The target was a MaoC-like domain-containing protein from Archaea: MVNKIRAIEIKDFIGKKFFTRWSKVTQEEINKFADITKDHQFIHVNPERAKLSIYGKTVAHGFYVLSMLGFFTLQNGDTDSMQFYITDAKTIINYGFDKIRFISPVPAGSLIRDVSFISKVELVKRGMKFTSNHTIEIKGQEKPAVIADWINLLIL

The starting design was a 66-residue minibinder: DIEKYYNAMTPKQKKTLEKFRPFAMKGGDIDDGDLSEEDAQELEALMNEIIAEQGQEALNLLFPPQ

Computed backbone of the complex, before any changes:
């Protein structure tokens, strides 16, 4: 279900957790990301060589997993997750991150999801910044793939 | 070329590498205390043996950074 809210209402969600559906990280997607970013290290794109390494199989680029935040924020209409639609924003700017940590490798074929909550809201000259805490989880594993504090700027 | 370095490992070294694959795939770090002291010593011994016997390139390919 999508939360249609005004920007001022974001503060009312501080600390509330949202969960996305599980999405599969495929070798095909990893290979496409390698082609775009020109990072063809064998641990990402060469299963025959990767199987001989400590990982035993190919793993996704950490930046690919981080980039999935865009996909996760567009998940709507799903009864298992809730995302915001900010009705009075003129635009939303991807402002950046306060923290990013790549914790666990994501093997090809893994299921990942995003678990998030709003941690901070700031009034600024141009409108409103909000910081969301993101934990990209790997199904069946205790340690997450990525943690990030993502900052968006709403121009009001 | 990783194949030649892997094939040069002894059966015991290959078994040790396989033992620690779950640790590596779960984002384990020796420095974070994710392993017992005995297991950490075993993994470090394997890495040191690979460097001593085959050189730094072998270690970099068998234990690539993520």
């Amino acid at each position: 279900m999508v939360n249609k809210i005004r920007a001022i209402e974001i503060k009312d969600f501080i600390g509330k957790k949202f969960f996305t559906r599980w999405s599969k990280v495929t070798q095909e997607e990893i290979n496409k990301f390698a082609d775009i970013t020109k990072d063809h290290q064998f641990i990402h794109v060469n299963p025959e060589r990767a199987k001989l390494s400590i990982y035993g199989k190919t793993v996704a680029h950490g930046f690919y997993v981080l980039s999935m935040l865009g996909f996760f924020t567009l998940q709507n209409g799903d009864t298992d997750s809730m995302q915001f639609y900010i009705t009075d924003a003129k635009t939303i700017i991807n402002y950046g991150f306060d923290k990013i940590r790549f914790i666990s490798p994501v093997p090809a074929g893994s299921l990942i999801r995003d678990v998030s909550f709003i941690s901070k809201v700031e009034l600024v000259k141009r409108g409103m910044k909000f910081t969301s805490n993101h934990t990209i989880e790997i199904k069946g594993q205790e340690k997450p793939a990525v943690i990030a504090d993502w900052i968006n700027l709403l121009i009001l | 070329d990783i194949e030649k370095y892997y094939n040069a490992m002894t059966p015991k070294q290959k078994k040790t590498l396989e033992k620690f694959r779950p640790f590596a795939m779960k984002g384990g770090d020796i420095d974070d205390g994710d392993l017992s002291e005995e297991d950490a010593q075993e993994l470090e011994a394997l890495m040191n043996e690979i460097i001593a016997e085959q050189g730094q390139e072998a270690l970099n390919l068998l234990f690539p950074p993520q």

The site centred on a target loop containing Ser53, Ile54 and Tyr55, flanked by the helical residues Phe42, Arg49 and Leu52 and by further loops bearing Ser104, Pro105, Gln141 and Lys143. The binder met it with its first, second and fourth helices, the loop after the second helix, and its C-terminal tail. All structures and binding effects described here were predicted from computer models, and none was measured. Each variant was built on, and compared with, the current lead, initially the starting design.

The first variant changed Ile2 to Leu and Leu61 to Ala, and predicted binding was weaker. In the first helix, Leu2 still lay against the target's Phe42, Arg49 and Leu52 but no longer reached Ser53. In the fourth, Ala61 only grazed the Phe42 ring that leucine had covered, suggesting a loss of hydrophobic contact. The backbone of binder Gln66 also lost its hydrogen bond to target Tyr55.

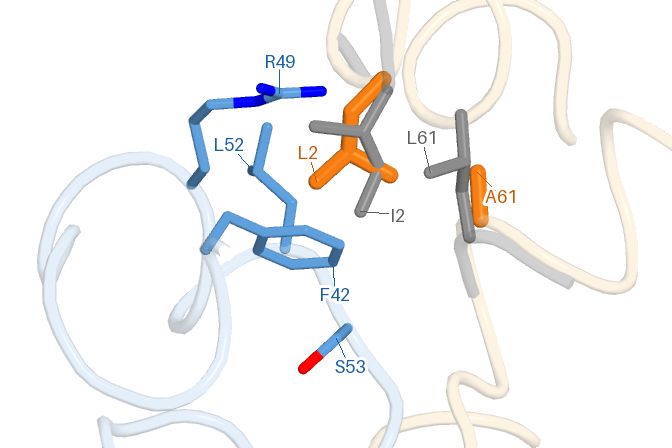
Ile2 to Leu and Leu61 to Ala beside target Phe42, Arg49, Leu52 and Ser53, with old side chains in gray, new ones in orange and target residues in blue. Each close-up shows one of several predicted models, with close polar atoms joined by dashes; a bond that most other predictions lack is treated as absent in the text.

Substituting Ala24 to Gly and Leu61 to Arg weakened the modelled interaction. Glycine removed the second-helix methyl group that had rested on target Ile54 and Tyr55, and Arg61 hardly met Phe42. A new salt bridge between binder Glu3 and target Arg49 apparently did not offset these nonpolar losses.

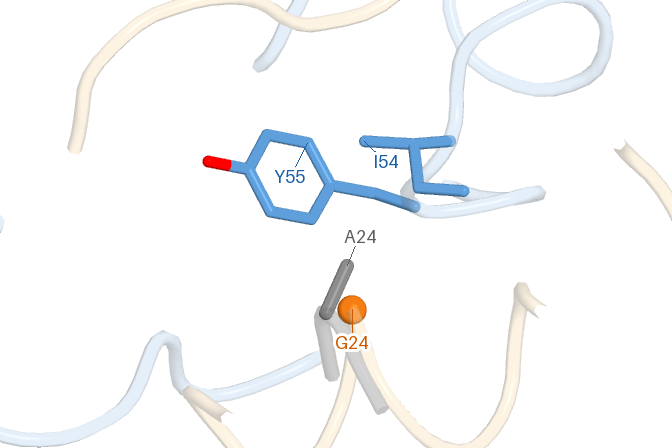
Ala24 to Gly beside target Ile54 and Tyr55.

For Tyr6 to Lys with Phe63 to Met, the predicted effect was negative. In the first helix, the ring lying on target Leu52 gave way to a hydrogen bond with that residue's backbone, perhaps a poor exchange beside a hydrophobic side chain. Met63, in the tail, retained contact with target Ile54.

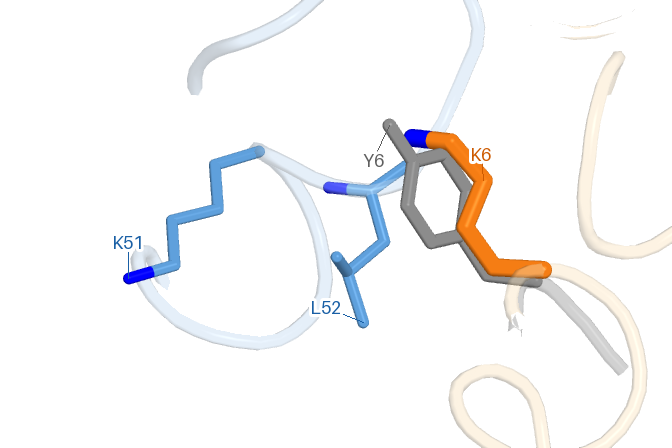
Tyr6 to Lys beside target Lys51 and Leu52.

Tyr6 to Leu and Lys26 to Ser were together predicted to weaken binding. Leu6 still touched target Leu52, and Ser26, in the second helix, preserved both the backbone hydrogen bond to Ser104 and the contact with Gln141. The cause may have lain elsewhere, since binder Met25 left target Val59 and the Gln66 bond to target Tyr55 disappeared.

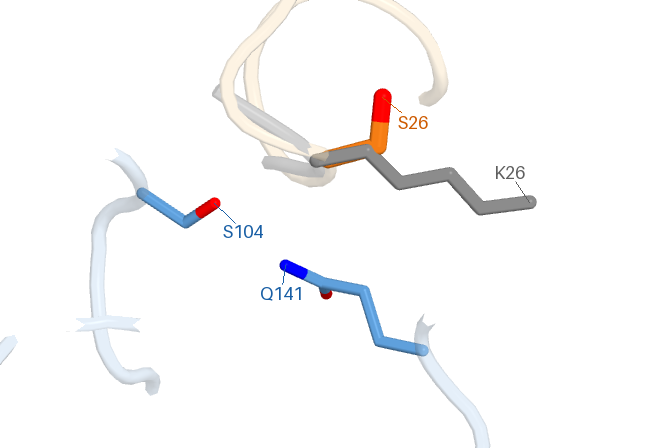
Lys26 to Ser beside target Ser104 and Gln141.

A variant combining Tyr6 to Trp, Phe20 to Leu, Gly27 to Trp and Leu62 to Asn had much weaker predicted binding. It could not be placed reliably on the target, so its contacts were unknown. In the lead, the backbones of Gly27 and Leu62 had hydrogen-bonded to target Lys143 and Ile54, respectively, and either arrangement might have been disturbed.

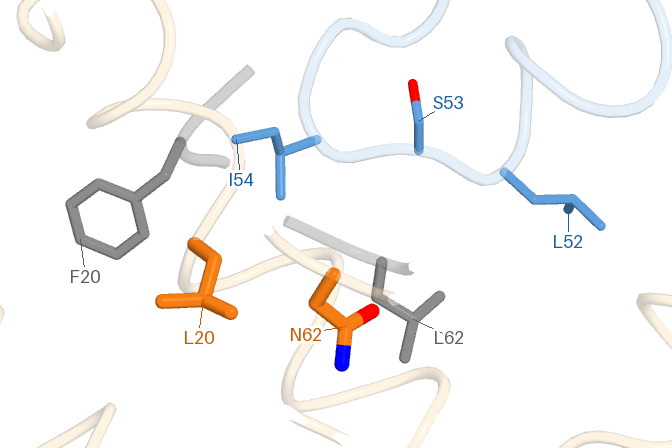
Leu62 to Asn and Phe20 to Leu near target Leu52, Ser53 and Ile54.

With Glu3 to Arg and Met25 to Leu, the modelled interaction became stronger, and both substitutions entered the current lead. Glu3 had touched target Leu52, whereas Arg3 lay against Arg49 despite their shared positive charge. Leu25 kept methionine's contacts with target Tyr55 and Lys57 but gave up Val59 and Pro107. These contacts did not explain the gain, although leucine's lower flexibility might have helped.

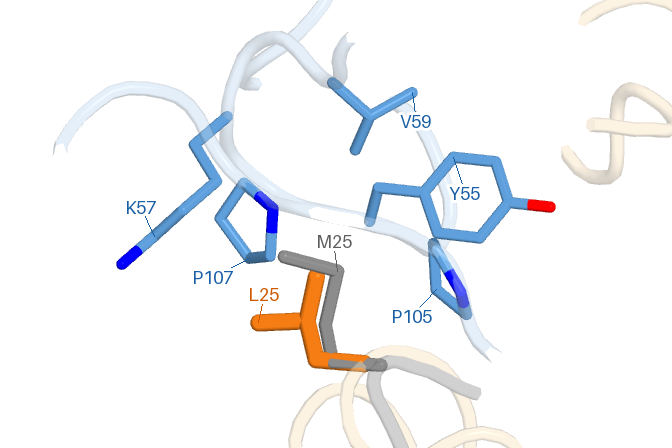
Met25 to Leu beside target Tyr55, Lys57, Val59 and Pro107.

Phe20 to Pro with Asp34 to Val was predicted to weaken binding greatly, and no dependable complex emerged. Phe20 had only brushed target Ile54, but proline could have distorted the second helix. Valine also removed the charge with which Asp34, a loop residue, had formed a salt bridge to target Lys143.

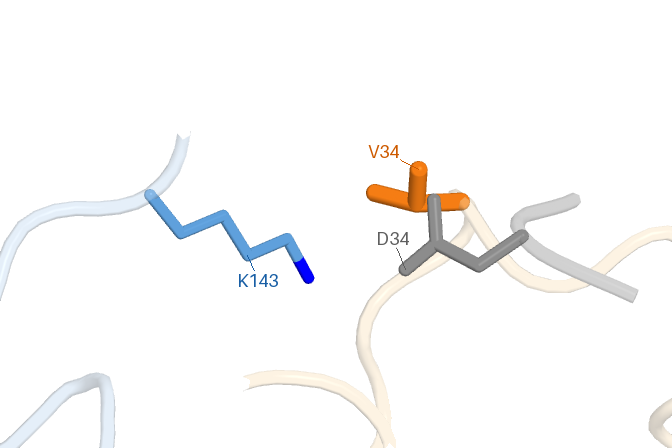
Asp34 to Val beside target Lys143.

Changing Ala24 to Glu, Gly27 to Ala, Phe63 to His and Pro65 to Gly had a large negative predicted effect. The binding geometry was uncertain, leaving only inferences. Polar groups replaced nonpolar ones that had faced target Ile54, while exchanging a glycine and a proline may have altered the conformations available to the loop and tail.

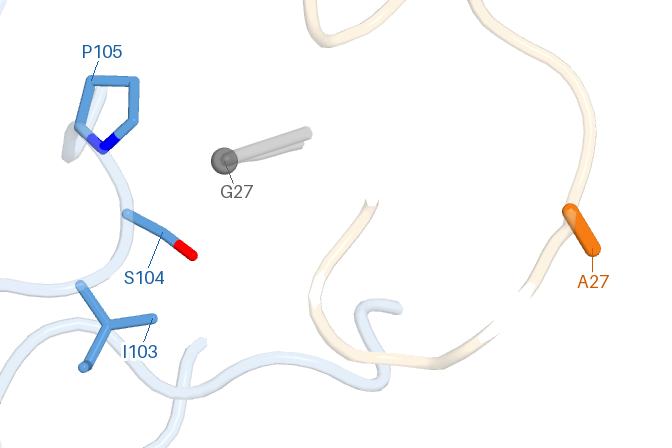
Gly27 to Ala near target Ile103, Ser104 and Pro105, with the variant laid onto the earlier design's pose.

When Leu17 to Ile, Ala24 to Tyr, Leu61 to Tyr and Gln66 to Phe were introduced, predicted binding was stronger, and this variant became the current lead. Ile17 stayed on target Ile54, Tyr24 on Ile54 and Tyr55, and Tyr61 on Phe42. The terminal Gln66 had hydrogen-bonded to the target's Ile103 backbone and touched Pro105. Phe66 instead spread across Tyr55 and the stretch from Phe102 to Pro105, and made a backbone hydrogen bond with target Gly62. Broader aromatic coverage was a plausible cause, though no substitution was tested alone.

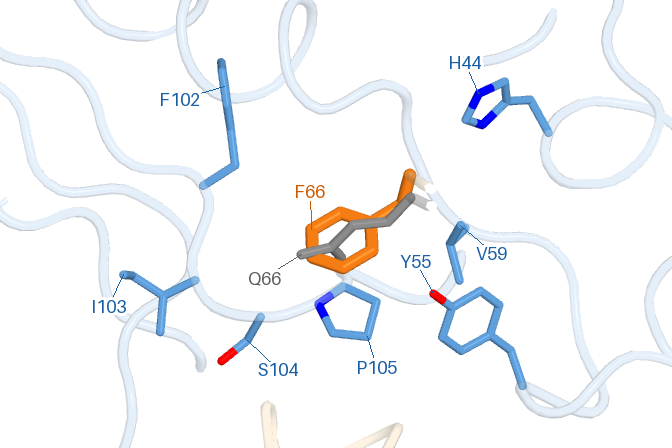
Gln66 to Phe among target Tyr55, Phe102, Ile103, Ser104 and Pro105.

The modelled interaction became far weaker with Gly27 to Gln and Pro64 to Met, and the binder's position could not be established. Pro64 had nestled against target Ile43, Ser53 and Tyr55 while hydrogen-bonding to Tyr55 through its backbone. Losing its rigid ring, or the conformational freedom of Gly27, could have unsettled the fit.

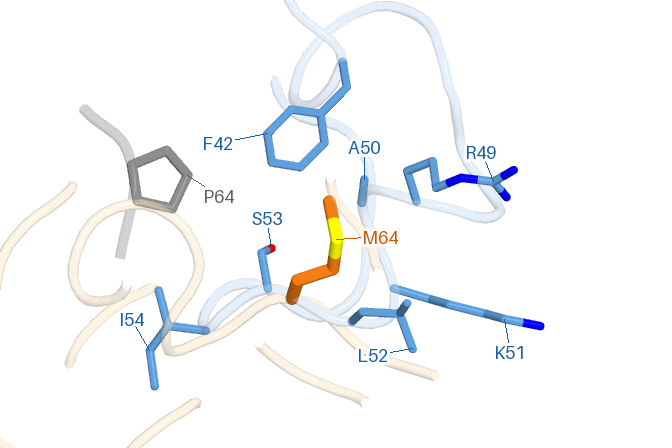
Pro64 to Met near target Phe42, Ser53 and Ile54, with the variant laid onto the earlier design's pose.

Lys4 to Gln with Lys26 to Arg left predicted binding essentially unchanged. Position 4 had no persistent target contact in either form. Arg26 kept the backbone hydrogen bond that Lys26 by then made to target Gln141 and also rested against that residue, while binder Phe66 lost its bond to target Gly62.

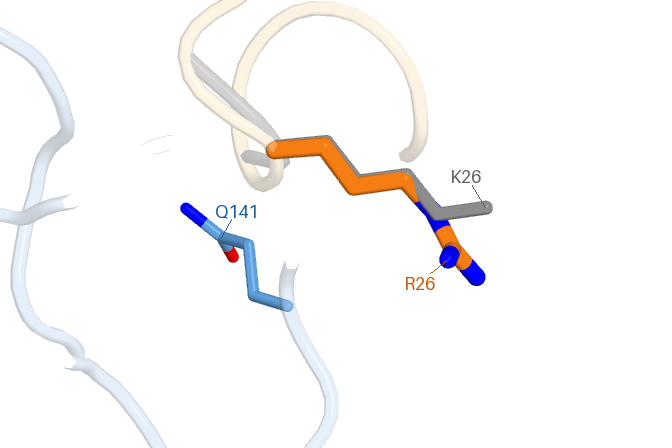
Lys26 to Arg beside target Gln141.

Pairing Lys26 to Arg with Gln41 to Glu had a roughly neutral predicted effect. Here Arg26 lost the hydrogen bond and only skimmed target Ser104, Gln141 and Lys143, suggesting that the bond mattered little. Position 41, in the third helix, made no lasting contact before or after.

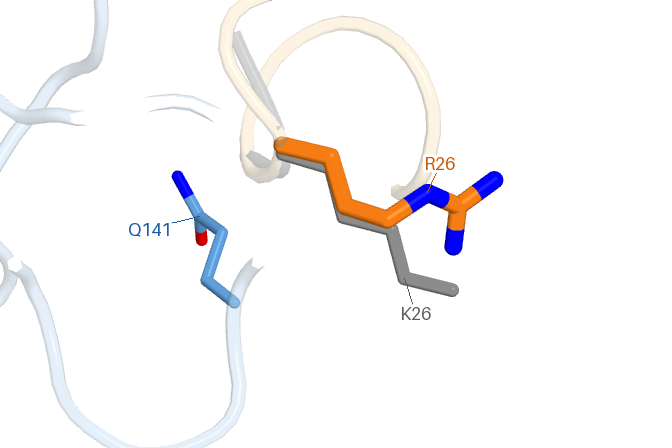
Lys26 to Arg near target Gln141.

After Tyr24 to Glu and Phe66 to Ser, predicted binding was much weaker. Glu24 no longer engaged target Ile54 or Tyr55, and Ser66 held on to Tyr55 but abandoned Phe102 to Pro105. Binder Arg21 also exchanged its hydrogen bonds to the target's Ser53 and Ile54 backbone for one to Lys51. The result was consistent with these surfaces preferring large nonpolar partners.

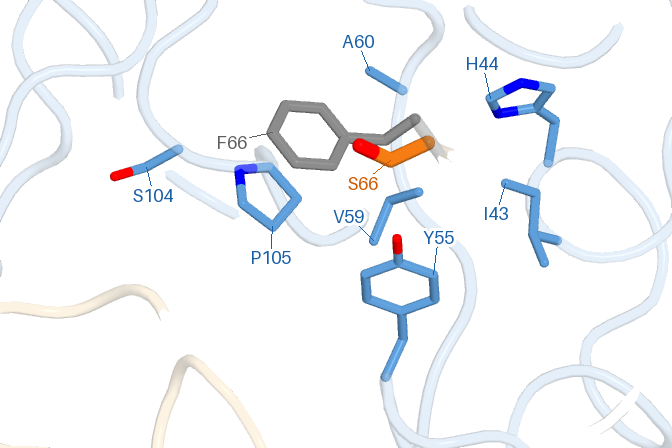
Phe66 to Ser near target Tyr55, Ser104 and Pro105.

Ile2 to Leu, Tyr24 to Phe, Leu25 to Gln and Phe66 to Trp together weakened the modelled interaction sharply. Phe24 kept tyrosine's contacts, Gln25 added a hydrogen bond to the target's Tyr55 backbone, and Trp66 bonded to Tyr55 and reached Val59, though it lost the bond to Gly62. Leu2, however, withdrew from target Arg49, Leu52 and Ser53 and scarcely touched Phe42. Binder Asp1 lost its salt bridge to Arg49, and Pro64 its bond to Tyr55. A loosened N-terminus may thus have outweighed the new contacts.

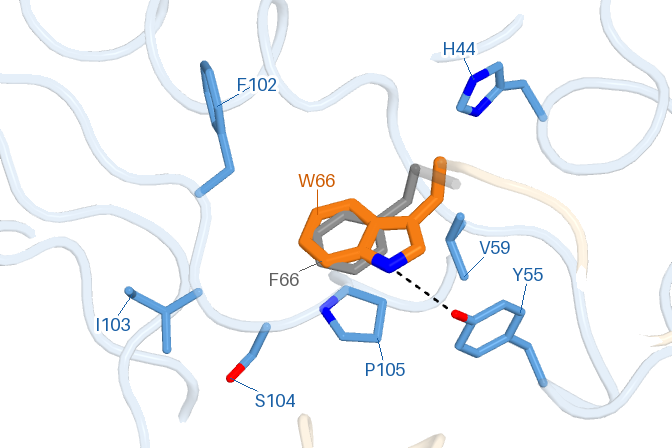
Phe66 to Trp among target Tyr55, Val59, Phe102 and Pro105.

The predicted effect of Ile2 to Ala with Phe20 to Ile was strongly negative, with no trustworthy placement of the binder. Alanine was probably too short to span target Phe42, Arg49, Leu52 and Ser53 as isoleucine had. Since Phe20 contributed so little direct contact, any cost of replacing it may have arisen within the binder's own fold.

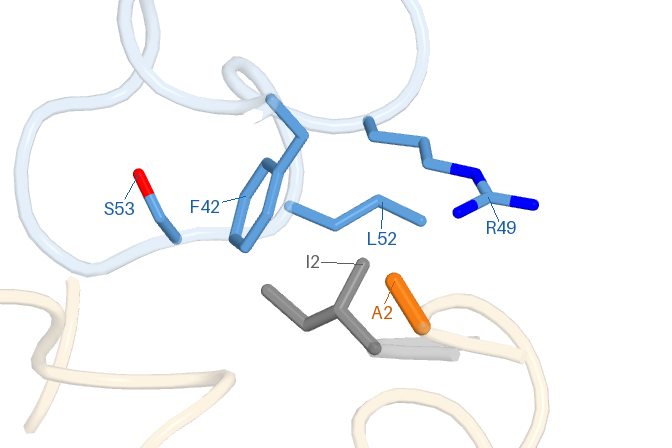
Ile2 to Ala near target Phe42, Arg49, Leu52 and Ser53.

Arg21 to Lys and Leu25 to Met, both in the second helix, were predicted to weaken binding substantially. Arg21 had hydrogen-bonded to the backbone of target Ser53 and Ile54 and lain along Tyr55 and Gly56. Lys21 bonded to Lys51 instead and left Tyr55, while Met25 extended from Tyr55 to Lys57 and Pro107. Arginine's flat guanidinium group can bridge neighbouring carbonyls more readily than lysine's amine, which may account for the loss.

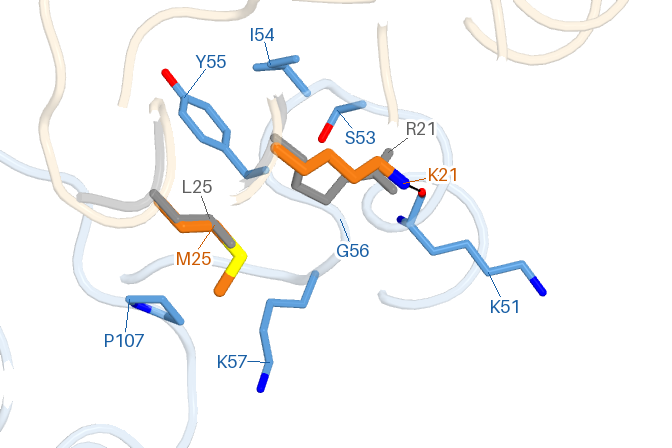
Arg21 to Lys and Leu25 to Met along target Lys51, Ser53, Ile54, Tyr55 and Lys57.

Lys26 to Arg with Gln56 to Glu gave a stronger modelled interaction, and the variant became the current lead. Arg26 retained the backbone hydrogen bond to target Gln141 and also leaned against it, whereas position 56, in the fourth helix, stayed clear of the target. Because Arg26 had appeared in neutral variants, Glu56 may have helped indirectly, but the contacts offered no explanation.

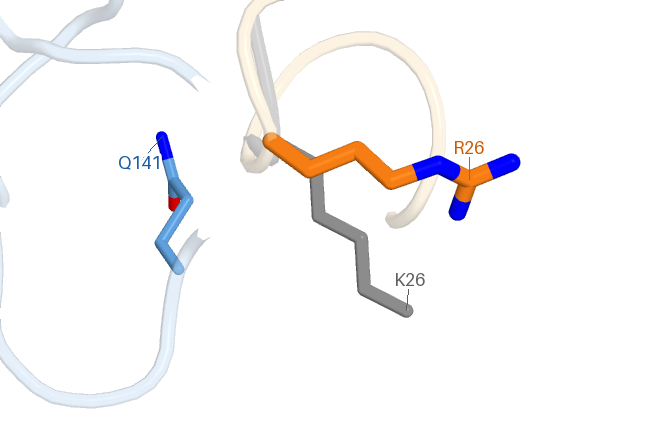
Lys26 to Arg against target Gln141.

This design was the best overall, with a confidently modelled interface and far stronger predicted binding than the start. It carried Glu3 to Arg, Leu17 to Ile, Ala24 to Tyr, Met25 to Leu, Lys26 to Arg, Gln56 to Glu, Leu61 to Tyr and Gln66 to Phe.

Its sequence was: DIRKYYNAMTPKQKKTIEKFRPFYLRGGDIDDGDLSEEDAQELEALMNEIIAEQGEEALNYLFPPF

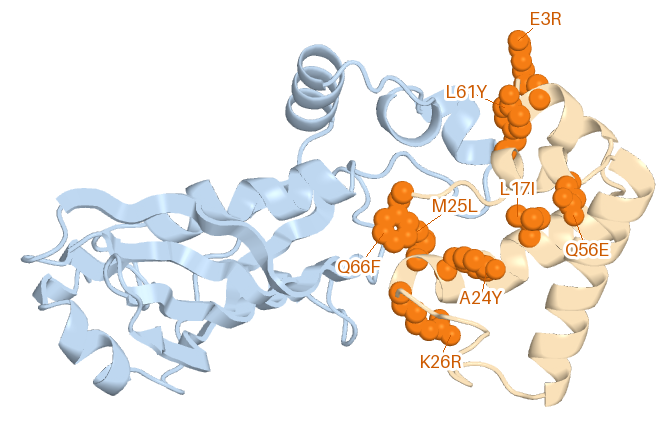
The whole final complex, with the target in pale blue, the binder in pale orange and side chains that differ from the start as orange spheres.

Although substitutions were always tested in groups, the predictions favoured a consistent pattern. The target's Ile54 and Tyr55 were best met by nonpolar or aromatic side chains at binder positions 17, 24, 25 and 63 and by Pro64, with Arg21 and the Leu62 backbone hydrogen-bonding to the target loop's main chain. On one flank, the models preferred Ile2 against Phe42 and Leu52, Tyr6 on Leu52 and a bulky, uncharged residue at 61. On the other, they preferred Phe66 against Phe102, Ser104 and Pro105, with Gly27 and the acidic Asp34 engaging Lys143. Position 26 accepted lysine or arginine. The predictions disfavoured variants with small or polar residues at the hydrophobic contacts, with Phe20 or Gly27 replaced, or with even conservative changes to Ile2 or Arg21.